Engineer: The binder covers a helical patch of the target, where glutamates flank small and hydrophobic side chains. The target is a GNAT-family toxin component of a toxin-antitoxin system from the Rhizobium/Agrobacterium group.

Target: MVAAFSSQRCLLCSPQERDLAQLVALRTDPHVRRYLGGPVSTEQSEARATLVISESGSHAVWAVHLKAVAPNCIGLVHIGPHHDEPDPELSYEFSPTVWGKGIAMEALQAVLTHAFDSLGHTRLVSETQAANLASRRLLERLGMKSEKTLERFGAEQVIYAIHRQPAG

Starting 67-residue minibinder: MLRRLARRARRVLRRRRIRGARLRYPGRRPDGTYFFLFADPDDIFVLIFRGDTGKLDRFRQFAMYRF

Analyst: All structures and outcomes here come from computational predictions of the interface, not measurements. Mutations are always in the binder, and each mutant is compared with the template, the best design so far.

Engineer: Binder Phe35, on strand 2, rests against target Glu46 and Thr50. Does F35I leave binding better or worse?

Analyst: Neither; predicted binding is about equal, so the template stays. Ile35 makes no steady contact and binder Tyr25 and Arg29 lose target Glu17, though a new backbone hydrogen bond to target Gln44 may compensate.

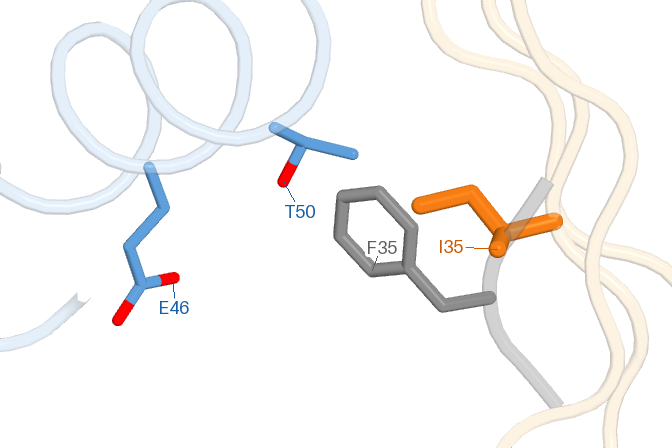
F35I near target Glu46 and Thr50, with the old side chain gray, the new one orange and target residues blue. Each close-up shows one of several predicted models, with close polar atoms joined by dashes; some don't hold up in repeat predictions, and the text doesn't count them.

Engineer: At the same phenylalanine, does F35Y make it bind better?

Analyst: Yes, predicted binding goes up, and this becomes the template. Tyr35 touches the same two residues, so contacts don't explain the gain, though a hydroxyl may suit their polar surroundings.

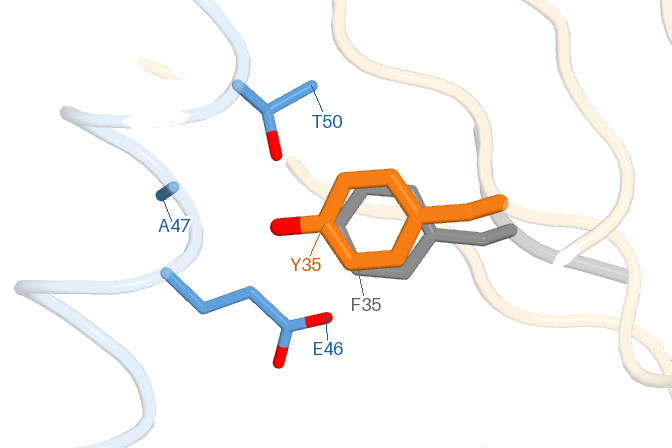
F35Y with target Glu46, Ala47 and Thr50.

Engineer: Binder Arg29, on strand 1, forms salt bridges with target Glu17 and Glu46 and a hydrogen bond with Thr50. Could R29N boost binding?

Analyst: No, it is expected to reduce binding sharply. The mutant has no reliable placement on the target, probably because short, neutral asparagine cannot bridge the glutamates.

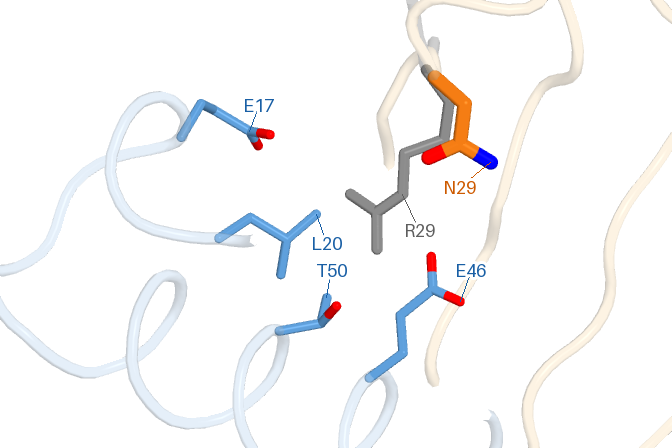
R29N overlaid on the template's pose, with target Glu17, Glu46 and Thr50.

Engineer: Binder Arg66 sits in the tail without a lasting contact. Does binding drop with R66E?

Analyst: No, it climbs in the prediction, and we keep the mutation. Glu66 forms a salt bridge with target Arg27. Reversing the charge plausibly suits this arginine-bearing region.

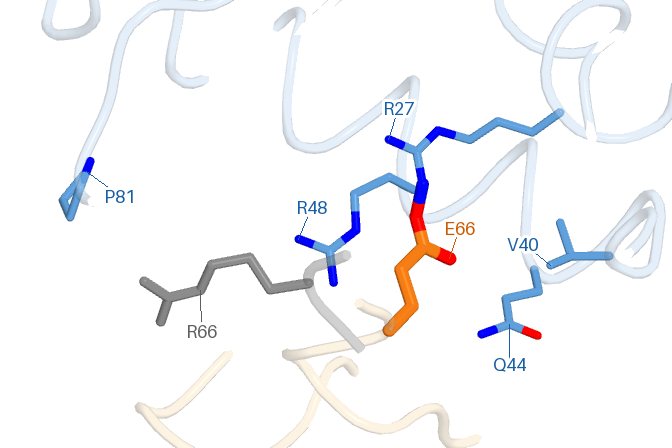
R66E with target Arg27, Gln44 and Arg48.

Engineer: What about shortening that bridging glutamate, with E66D?

Analyst: Essentially no predicted effect, so Glu66 stays. Asp66 loses the bridge and only grazes target Arg33, Val40, Gln44 and Arg48. That suggests the charge matters more than any particular pairing.

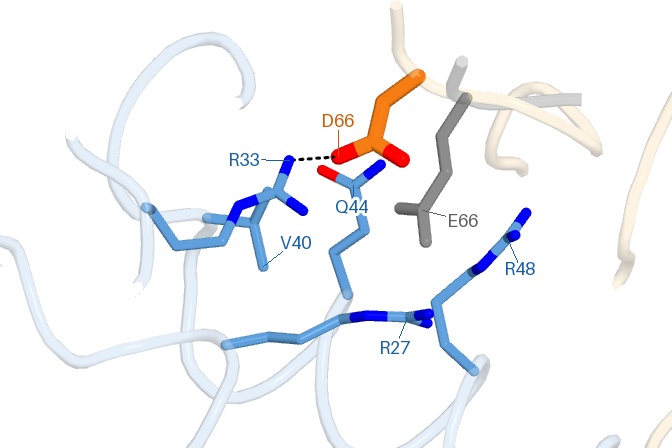
E66D with target Arg27, Arg33, Val40, Gln44 and Arg48.

Engineer: Binder Leu37, on strand 2, lies against target Ala47, Thr50 and Leu51. Does binding rise after L37A?

Analyst: No, modelled binding falls steeply. Ala37 only brushes Thr50 and Leu51, and binder Arg29 loses its hydrogen bond. New contacts from binder Arg24 and Ile44 apparently cannot replace leucine's hydrophobic bulk in the middle of the interface.

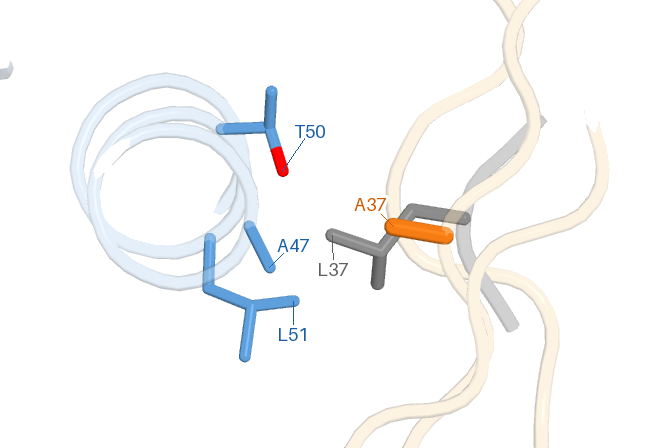
L37A with target Ala47, Thr50 and Leu51.

Engineer: Binder Tyr65, in the tail, just skims target Arg48. Is Y65W better or worse?

Analyst: Neither; computed binding looks about equal, and the template stands. Trp65 finds no consistent partner, so its larger ring seems to add nothing.

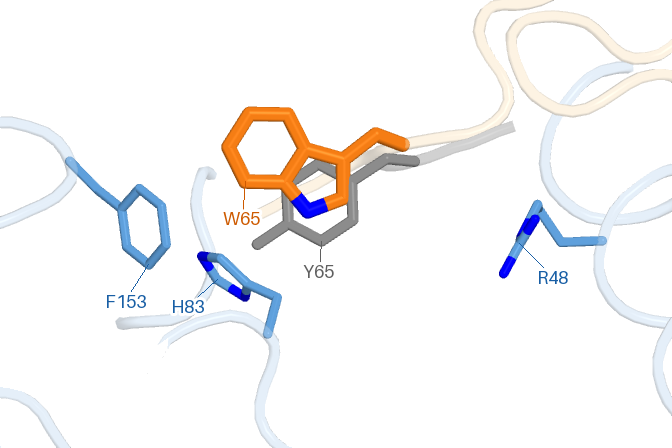
Y65W with target Arg48, His83 and Phe153.

Engineer: The binder's last residue, Phe67, touches target Leu36, Gly37 and Phe153. Does F67L help?

Analyst: No, predicted binding stays about the same, and we keep phenylalanine. Leu67 retains only Gly37, so the other two contacts probably contribute little.

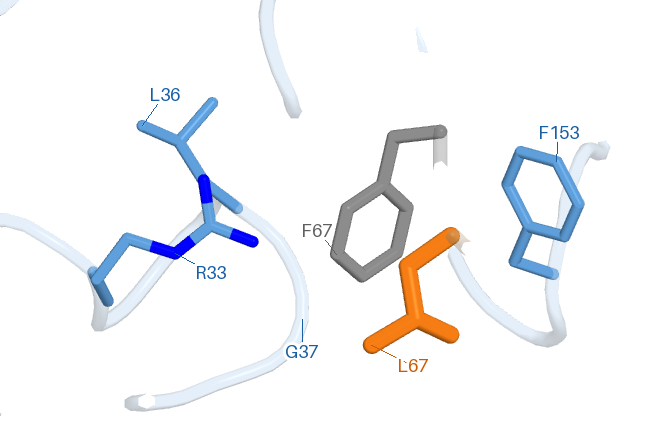
F67L with target Leu36, Gly37 and Phe153.

Engineer: Binder Tyr25, in a loop, hydrogen-bonds to target Glu17 and packs against it, Thr50 and Ser54. Could Y25Q strengthen binding?

Analyst: No, it is predicted to weaken it greatly. Gln25 keeps the hydrogen bond and still meets Thr50 and Ser54, but no longer packs against Glu17. The ring's broad surface probably matters.

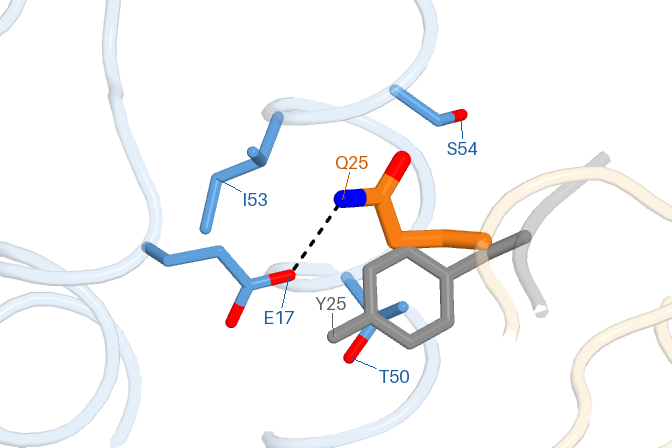
Y25Q with target Glu17, Thr50 and Ser54.

Engineer: Take R29N+Y65Q, changing the arginine between the target's glutamates and the tyrosine near its Arg48. Does binding drop?

Analyst: Yes, the prediction drops far, and no dependable pose emerges. R29N did that alone, so Y65Q offers no apparent rescue, and its own effect is unclear.

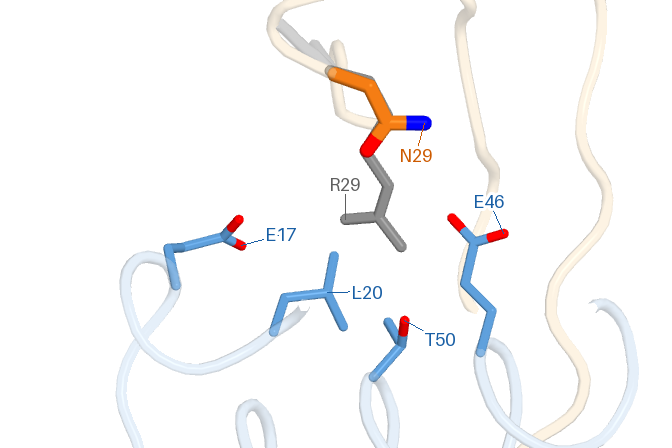
R29N from the double mutant, overlaid on the template's pose, with target Glu17, Glu46 and Thr50.

Engineer: Back to binder Tyr25, against target Glu17, Thr50 and Ser54. What does Y25L do?

Analyst: It impairs predicted binding, though less than glutamine did. Leu25 packs against target Glu17, Thr50 and Ile53 without a hydrogen bond, and binder Arg29 loses its bridge to Glu17. Together, the two mutants suggest that packing counts most, and that tyrosine usefully adds a hydrogen bond.

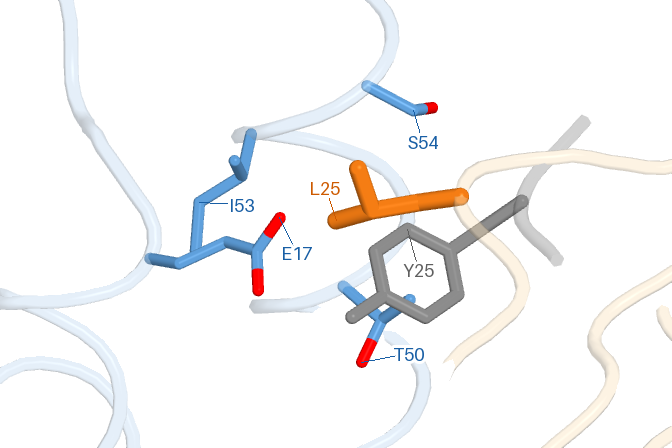
Y25L with target Glu17, Thr50, Ile53 and Ser54.

Engineer: Binder Arg60, on strand 4, pairs with target Glu43, as Arg29 does with Glu17 and Glu46. Does binding rise after R29A+R60Y?

Analyst: No, it is expected to fall drastically, with no trustworthy pose. Both mutations remove a positive charge facing the acidic surface, and their effects can't be separated here.

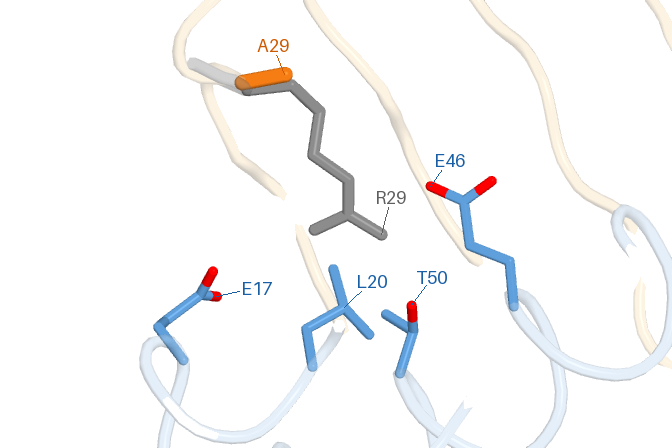
R29A from the double mutant, overlaid on the template's pose, with target Glu17, Glu46 and Thr50.

Engineer: Binder Val46, on strand 3, lightly touches target Ala47. Is V46F better or worse?

Analyst: Far worse in the prediction, which cannot place the binder confidently. A phenyl ring may be too large for the space between sheet and helix, or may disturb the binder's fold.

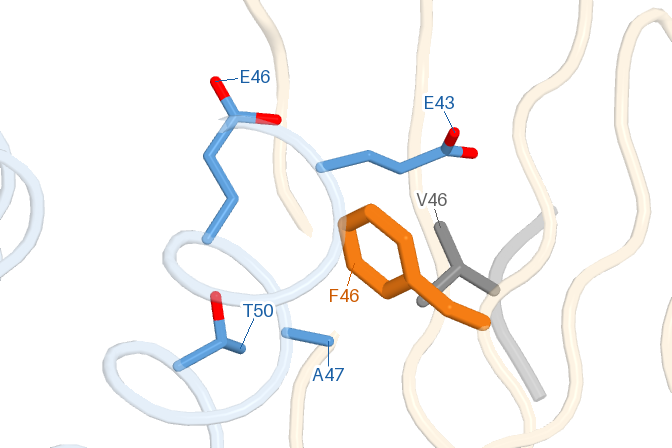
V46F with target Glu43, Glu46, Ala47 and Thr50.

Engineer: Binder Gly27, on strand 1, has no regular contact. Does G27R improve binding?

Analyst: Yes, modelled binding goes up, giving a new template. Binder Arg27 touches target Leu20, forms a salt bridge with Glu46 and hydrogen-bonds to Thr50. The pose shifts: binder Arg29 gives up Glu17 and Thr50, Arg24 leaves Leu51, and Phe67 settles on Gln44 and Ala47. A second positive charge at Glu46 probably helps outweigh the losses.

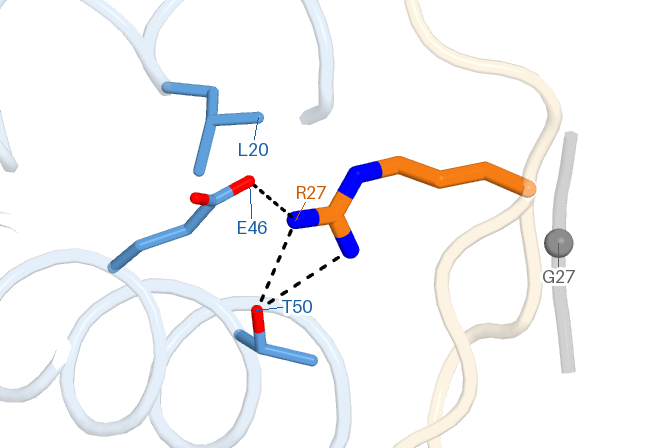
G27R with target Leu20, Glu46 and Thr50.

Engineer: Binder Arg60 still packs against target Glu43 and forms a salt bridge with it. Could R60N boost binding?

Analyst: No, it is expected to reduce binding. Asn60 hardly reaches Glu43, and although binder Met64 gains contacts, arginine's length and charge seem to be missed.

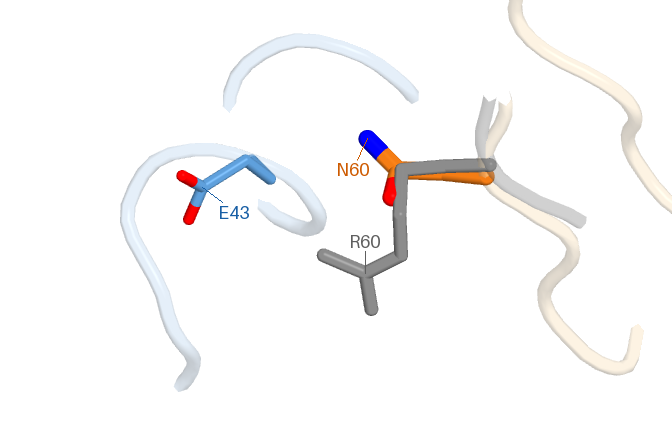
R60N with target Glu43.

Engineer: Binder Arg24, in a loop, now rests on target Ser54, while Tyr65 has no steady partner. Does binding drop with R24K+Y65R?

Analyst: No, computed binding climbs, and both mutations enter the template. Lys24 keeps Ser54 and adds a salt bridge with target Glu55, while Arg65 holds nothing steadily. The bridge is a plausible cause, but neither mutation appears alone, so the credit is unresolved.

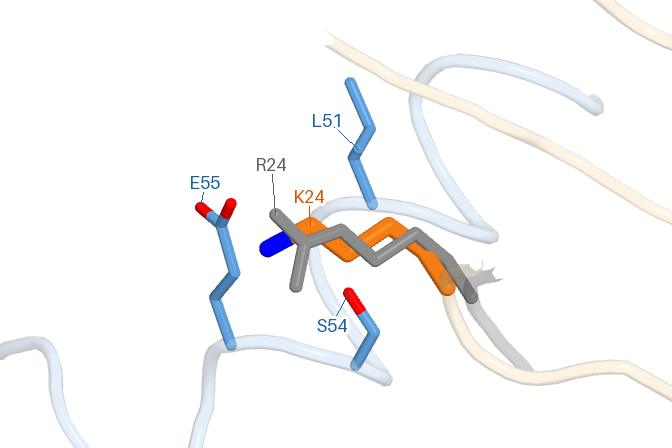
R24K with target Leu51, Ser54 and Glu55.

Engineer: In the tail, binder Met64 lies on target Leu51, and Phe67 on Gln44, Ala47 and Arg48. What does M64Q+F67Y do?

Analyst: It severely impairs predicted binding. Gln64 only grazes target Arg48 and Leu51, and Tyr67 moves to Phe153. Binder Glu66 trades a backbone hydrogen bond to Gln44 for a bridge to Arg33, and Tyr35 loses a hydrogen bond to Ala47's backbone. Added polarity may loosen the tail from the helix, though either mutation could be responsible.

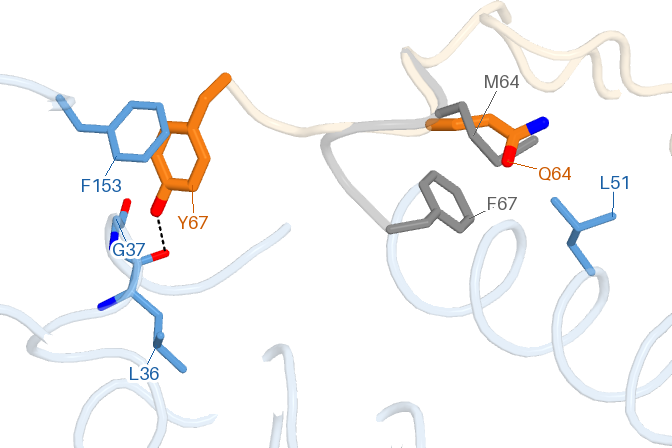
M64Q+F67Y, with the old binder overlaid on the new pose, beside target Leu36, Gly37, Leu51 and Phe153.

Engineer: Which design comes out best overall?

Analyst: The one carrying R24K+G27R+F35Y+Y65R+R66E. It is predicted to bind far better than the start, with a confidently modelled interface.

Its sequence: MLRRLARRARRVLRRRRIRGARLKYPRRRPDGTYYFLFADPDDIFVLIFRGDTGKLDRFRQFAMREF

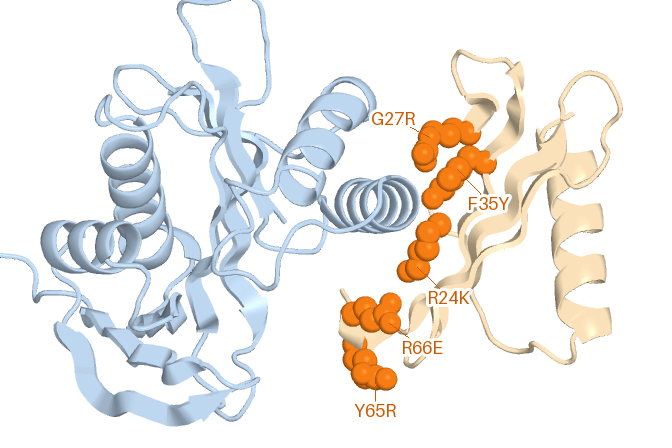
The final complex, with the target pale blue, the binder pale orange and side chains that differ from the start as orange spheres.

Engineer: So what does this target want from a binder?

Analyst: The predictions favor long, positive side chains around a hydrophobic center. Binder Arg27 and Arg29 meet target Glu46, Arg58 and Arg60 meet Glu43, and Lys24 meets Glu55, though Arg58 is never varied and Lys24 never isolated.

In the center, they favor binder Leu37 over target Ala47, Thr50 and Leu51, alongside Ile44, Phe62 and Met64. Tyrosine is preferred at binder positions 25 and 35, combining packing with hydrogen bonding, and an acidic residue at 66. Position 65 appears tolerant.

They disfavor short, neutral residues at binder positions 29 and 60, shrinking Leu37, removing the ring at 25, a bulky aromatic at 46, and making 64 and 67 more polar together.